# Designing a minibinder against a DUF695 protein

The target is a DUF695 domain-containing protein from unclassified Massilia.

Target sequence: MQQVTKHLPVTCLEEAGESWYRGLDSNASEYLLARVNLAAERWAAHPLLDIRLNVATLFNQANPGGKPDEQENSEVEMIGQKIYAYLKDAGPVLHVATFTTGILKEWVFYLGNRQAVPAIHEKIQSEIRSHDVECAGQSDPAWKEFAAILSKCHIRKNVHS

Starting binder sequence: MEFEFISGNFFVVIEKSDKGNIKLWREDDGDYSEDDSVDFILETFKKLDKIPELTKKETKKAKIAVLLAFSSFRFSRENLKKLIKKI

The structures and binding effects described here are computed, so they are presumably sensible estimates, but none has been measured.

## Mutant 1

What do A69Y, S71Y and R74D do to the starting binder?

The modelled interaction gets much weaker. Binder Ser71 hydrogen-bonds to target Asn54 and Glu145, whereas tyrosine rests against Leu104 and Glu106. Binder Tyr69 meets target Ala136 instead of Arg52, and position 74 switches its salt bridge from target Glu145 to Lys152. The starting binder remains the template, the best design so far, on which the next mutant is built.

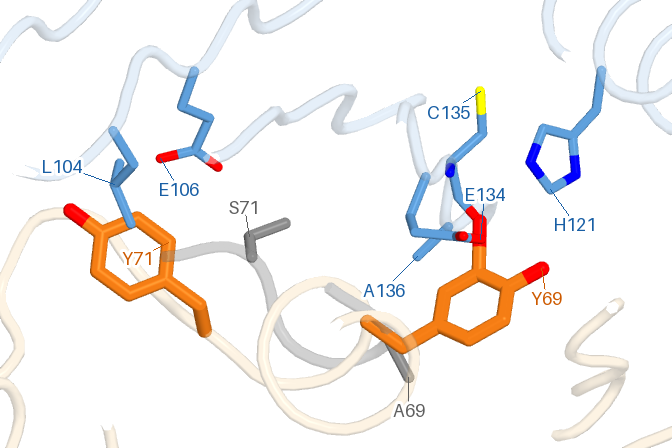
A69Y and S71Y near target Leu104, Glu106 and Ala136, with the old binder laid onto the new pose, old side chains gray, new ones orange and target residues blue. Here and below, any dashes link polar atoms that lie close in one sampled model; the text counts only contacts that most of the models share.

## Mutant 2

How does the template respond to L24Y and S72R?

Predicted binding weakens sharply. Binder Tyr24 keeps leucine's contacts, but binder Arg72 trades serine's hydrogen bonds with target Glu106 for a salt bridge to Glu145. That loop change may be the costlier, though neither is tested alone.

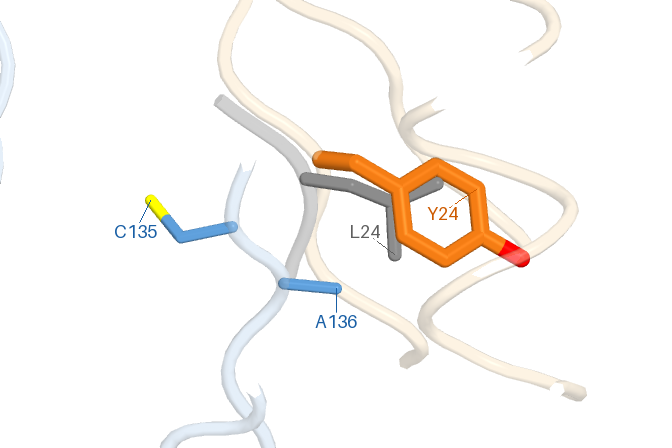
L24Y beside target Cys135 and Ala136.

## Mutant 3

What follows from W25E, A65L and S72Y?

The modelled interaction is far weaker, and the binder shifts. Its Trp25 lies against target Ile51, Arg114, Gly137 and Gln138, while glutamate finds no steady partner, suggesting that the ring anchors this strand. Binder Leu65 only grazes the target, and Tyr72 still reaches target Leu104 and Glu106.

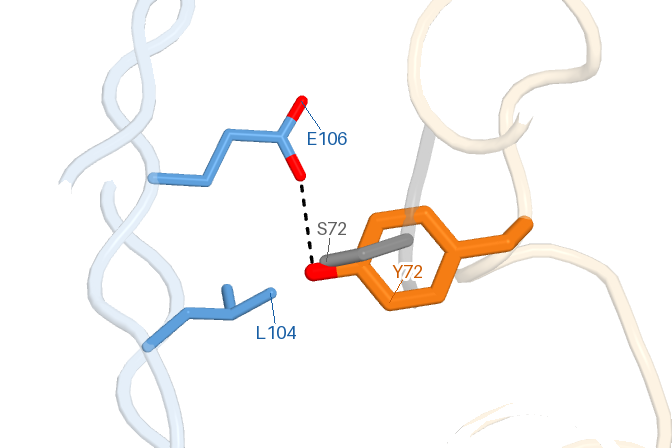
S72Y beside target Leu104 and Glu106.

## Mutant 4

Do R26Y and A69S help or hurt?

They greatly weaken the computed interaction. Binder Tyr26 removes a positive charge near target Arg52, and binder Ser69 keeps alanine's backbone bond. However, binder positions 24 and 26 both lose their backbone hydrogen bonds to target Gly137, which probably loosens the strand pairing between the proteins.

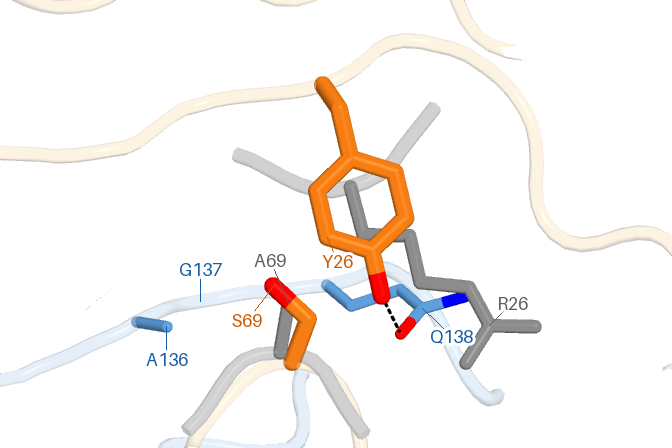
R26Y and A69S near target Ala136, Gly137 and Gln138.

## Mutant 5

How does L24Q fare alongside K57G?

Modelled binding becomes much weaker. Binder Gln24 holds the backbone bond to target Gly137 but loses leucine's packing against Ala136. Binder Lys57 only brushes target Asp132, so any cost of glycine may come from destabilizing the helix.

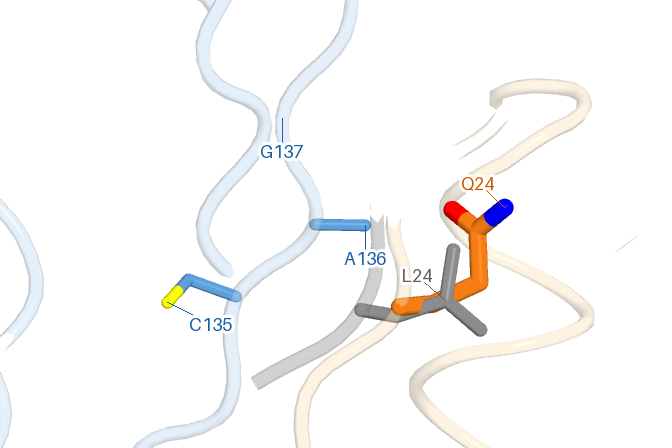
L24Q beside target Cys135, Ala136 and Gly137.

## Mutant 6

What is the effect of R26A, E27D and S72L?

A large loss of strength is predicted. Binder Ala26 preserves strand pairing, but the shorter Asp27 drops the salt bridge to target Arg114. Binder Leu72 touches target Glu106 without serine's hydrogen bonds, so two loops give up polar contacts.

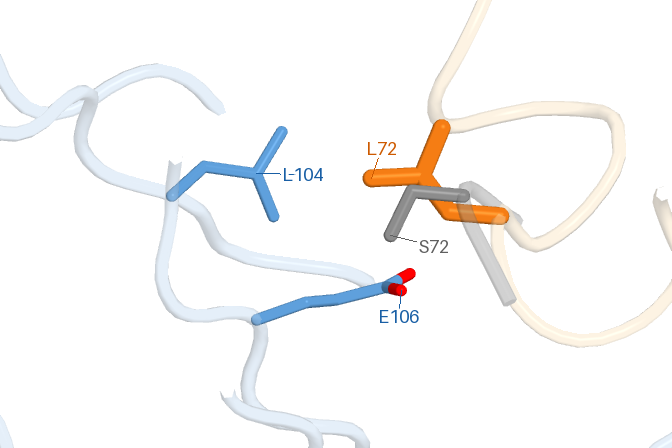
S72L next to target Leu104 and Glu106.

## Mutant 7

What happens with I22G, S71A and R74E?

The modelled interaction weakens drastically, and the binder cannot be placed reliably. In the template, Ser71 and Arg74 both engage target Glu145. Removing the hydroxyl and reversing the charge could spoil that site, while Gly22 might loosen the binder's strand.

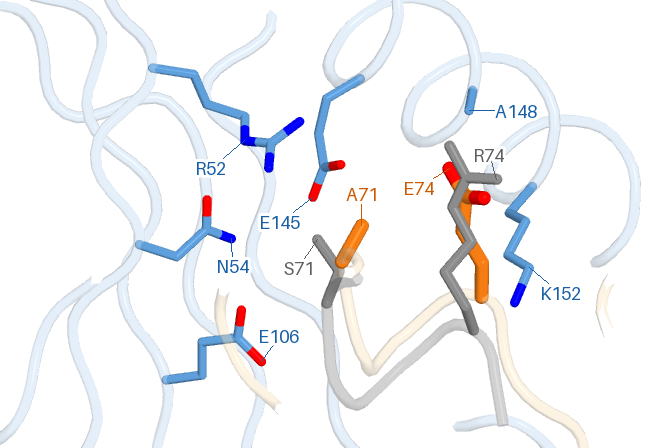
S71A and R74E with target Asn54, Glu145 and Lys152.

## Mutant 8

Where do R26K and L68Y take the design?

They lead to much weaker predicted binding. Binder Lys26 retains the strand contacts. Binder Leu68 nestles among target Asn54, Val55, Ala56, Glu106, Glu134 and Cys135, but tyrosine keeps only Ala56 and Glu134, suggesting that its ring fits poorly.

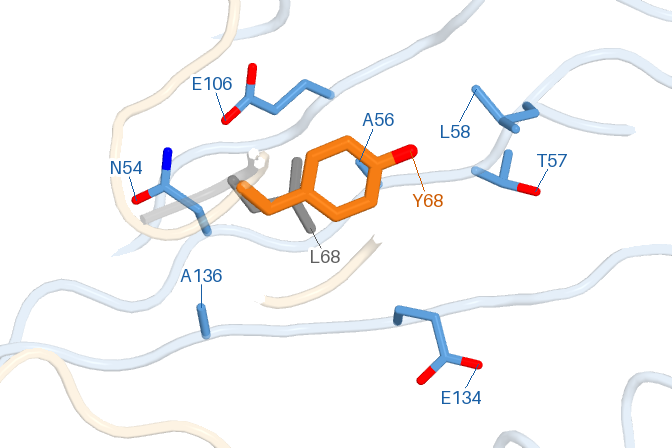
L68Y among target Asn54, Ala56, Glu106 and Glu134.

## Mutant 9

How do L68G, A69G and R77Q compare with the template?

The modelled interaction gets weaker. Binder Gly68 offers a backbone bond to target Asn54 in place of leucine's broad packing, and binder Gly69 loses the bond to target Arg52. New contacts from binder Gln77 to target Glu30 and Thr101 apparently do not compensate.

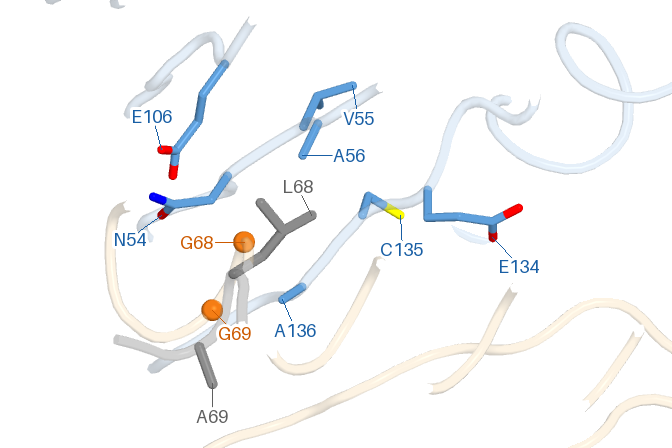
L68G and A69G near target Asn54, Ala56 and Ala136.

## Mutant 10

What comes of pairing L24K with K60M?

Computed binding is far weaker. Binder Lys24 only skims target Ala136, and the backbone bonds from binder positions 24 and 26 to target Gly137 disappear. Position 60 is peripheral with either side chain, so lost strand pairing is the likelier cause.

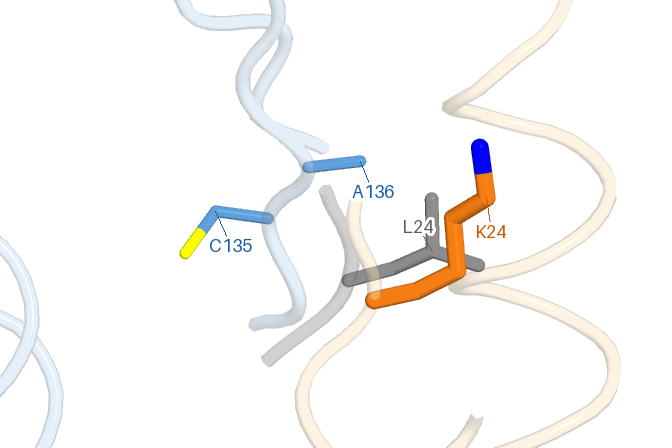
L24K next to target Cys135 and Ala136.

## Mutant 11

What do A69E, R74S and R77E change?

They make the modelled interaction much weaker. Binder Ser74 cannot keep the salt bridge to target Glu145, binder Glu77 leaves target Glu30, and strand contacts also go. Making the binder more negative may suit this acidic surface poorly.

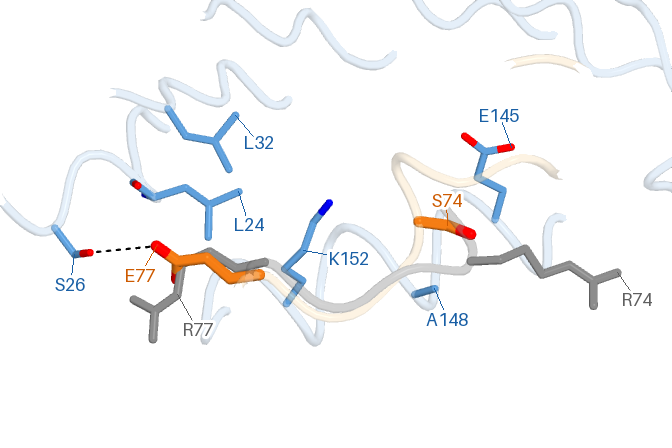
R77E and R74S near target Leu32, Glu145 and Lys152, with the old binder laid onto the new pose.

## Mutant 12

How does R26Y perform with K57E?

Predicted strength falls steeply, so the template is still the starting binder. This time binder Tyr26 keeps its backbone bond to target Gly137. Binder Glu57 brings a like charge near target Asp132, a plausible penalty, although R26Y may contribute too.

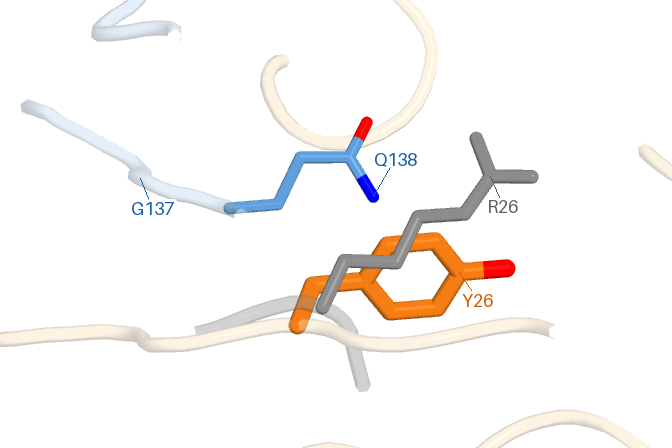
R26Y beside target Gly137 and Gln138.

## Mutant 13

What results from L24A and F73P?

The modelled interaction gets stronger, and this mutant becomes the template. Binder Ala24 forms backbone hydrogen bonds with target Cys135 as well as Gly137, and binder Lys23 and Trp25 gain packing. A small side chain may let the strands draw closer. Binder Pro73 keeps phenylalanine's contact with target Phe99 but loses Ile149 and Lys152; its share in the outcome is unknown.

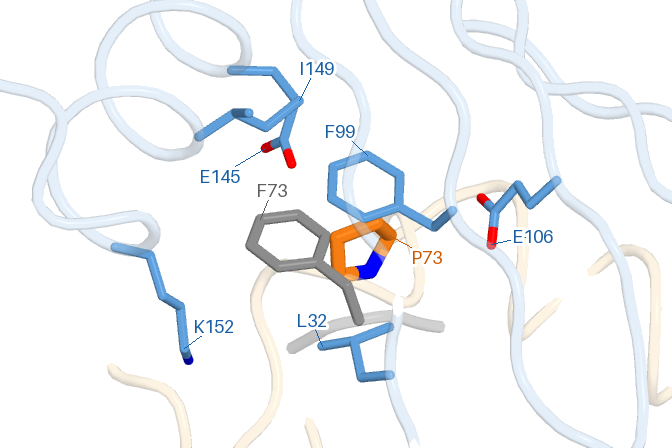
F73P near target Phe99, Ile149 and Lys152.

## Mutant 14

How does the new template take A24M, E34D and K81R?

Its computed interaction weakens greatly. Binder Met24 regains packing against target Ala136 but loses the backbone bond to Cys135, consistent with a preference for a small residue. Binder Asp34 and Arg81 preserve salt bridges to target Lys152 and Glu30, respectively.

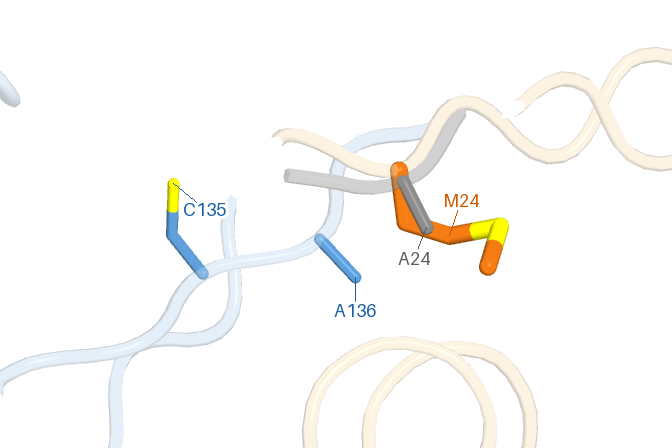
A24M beside target Cys135 and Ala136.

## Mutant 15

Are I22Y and S71G a gain or a loss?

They are a loss, with weaker modelled binding. Binder Gly71 lacks serine's hydrogen bonds to target Asn54 and Glu145. Binder position 22 hardly meets the target before or after, which points tentatively to the missing hydroxyl.

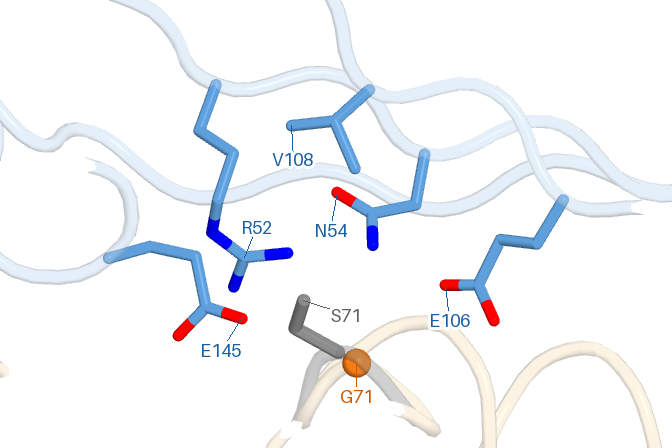
S71G near target Asn54, Glu106 and Glu145.

## Mutant 16

What happens when K23I, R74D and L80Q are combined?

The predicted interaction strengthens, and all three mutations join the template. Binder Ile23 keeps lysine's contacts with target Pro118, His121 and Cys135 and adds Val117, plausibly because a branched hydrocarbon suits this largely nonpolar patch. Binder Asp74 gives up the salt bridge to target Glu145, while binder Lys19 gains one to target Glu122. Binder Gln80 makes only glancing contact. No mutation can be credited alone.

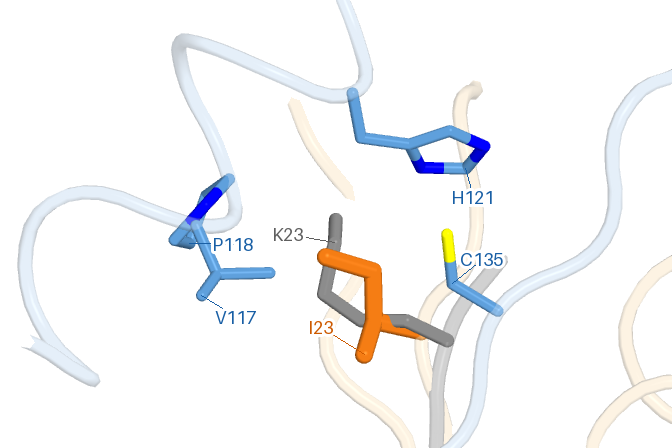
K23I among target Val117, Pro118, His121 and Cys135.

## Mutant 17

What do W25S, R26T and L68H do to this template?

Modelled binding is far weaker, with no dependable placement of the binder. Its Trp25 had covered target Arg114, Val117 and Gly137, and its Leu68 the patch around target Ala56. Polar replacements probably undermine both anchors, while the role of R26T is unclear.

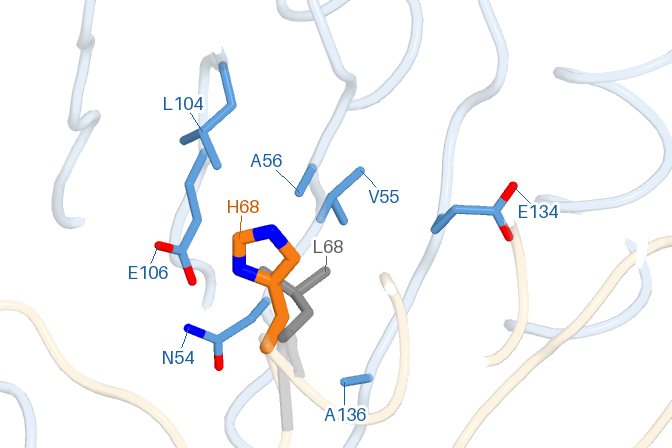
L68H with target Asn54, Ala56, Glu106 and Glu134.

## Mutant 18

How do I22K, E27K and E78L turn out?

The modelled interaction gets much weaker, and the pose moves. Binder Lys27 loses glutamate's salt bridge to target Arg114, which may now repel it. Binder Lys22 pairs with target Glu122, but binder Lys19 loses that same partner. Binder Leu78 stays at the fringe of the interface.

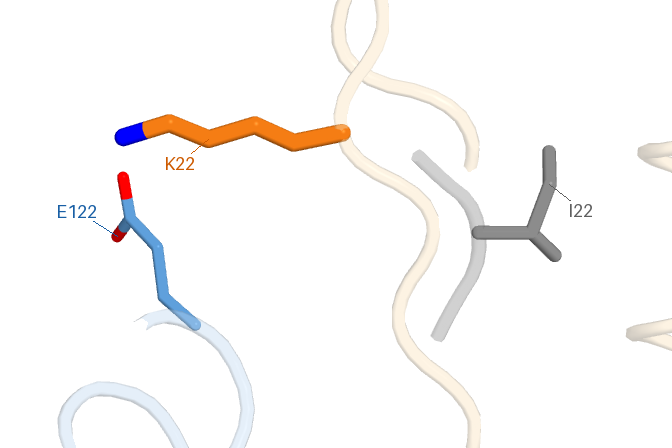
I22K beside target Glu122, with the old binder laid onto the new pose.

## What this target wants from a binder

The best design is mutant 16, carrying K23I, L24A, F73P, R74D and L80Q. Its predicted interaction is much stronger than the starting binder's, and its interface is modelled with confidence.

Final sequence: MEFEFISGNFFVVIEKSDKGNIIAWREDDGDYSEDDSVDFILETFKKLDKIPELTKKETKKAKIAVLLAFSSPDFSRENQKKLIKKI

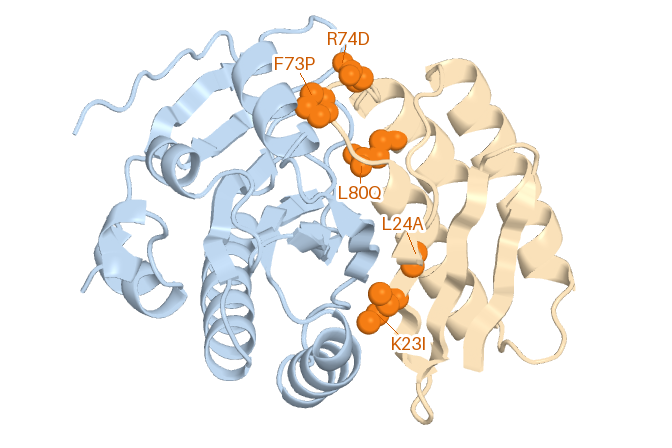
The final complex, with the target pale blue, the binder pale orange and side chains that differ from the start as orange spheres.

Because the mutations come in groups, preferences at single positions are inferences. The predictions favor a binder strand paired with target Cys135 and Gly137, carrying hydrophobic Ile23, small Ala24 and aromatic Trp25. They also favor keeping Arg26, followed by Glu27, which is long enough to reach target Arg114.

Elsewhere, they favor aliphatic Leu68 against the target's sheet and small, polar serines at binder positions 71 and 72. In the final model, binder Pro73 rests on target Ala148, Ile149 and Lys152, while the binder's positive Lys19, Arg77 and Lys81 pair with target Glu122, Glu106 and Glu30, respectively.

The predictions argue against bulk at binder position 24, replacing Trp25 with a smaller polar residue, shortening Glu27 or reversing its charge, and putting a ring or glycine at position 68.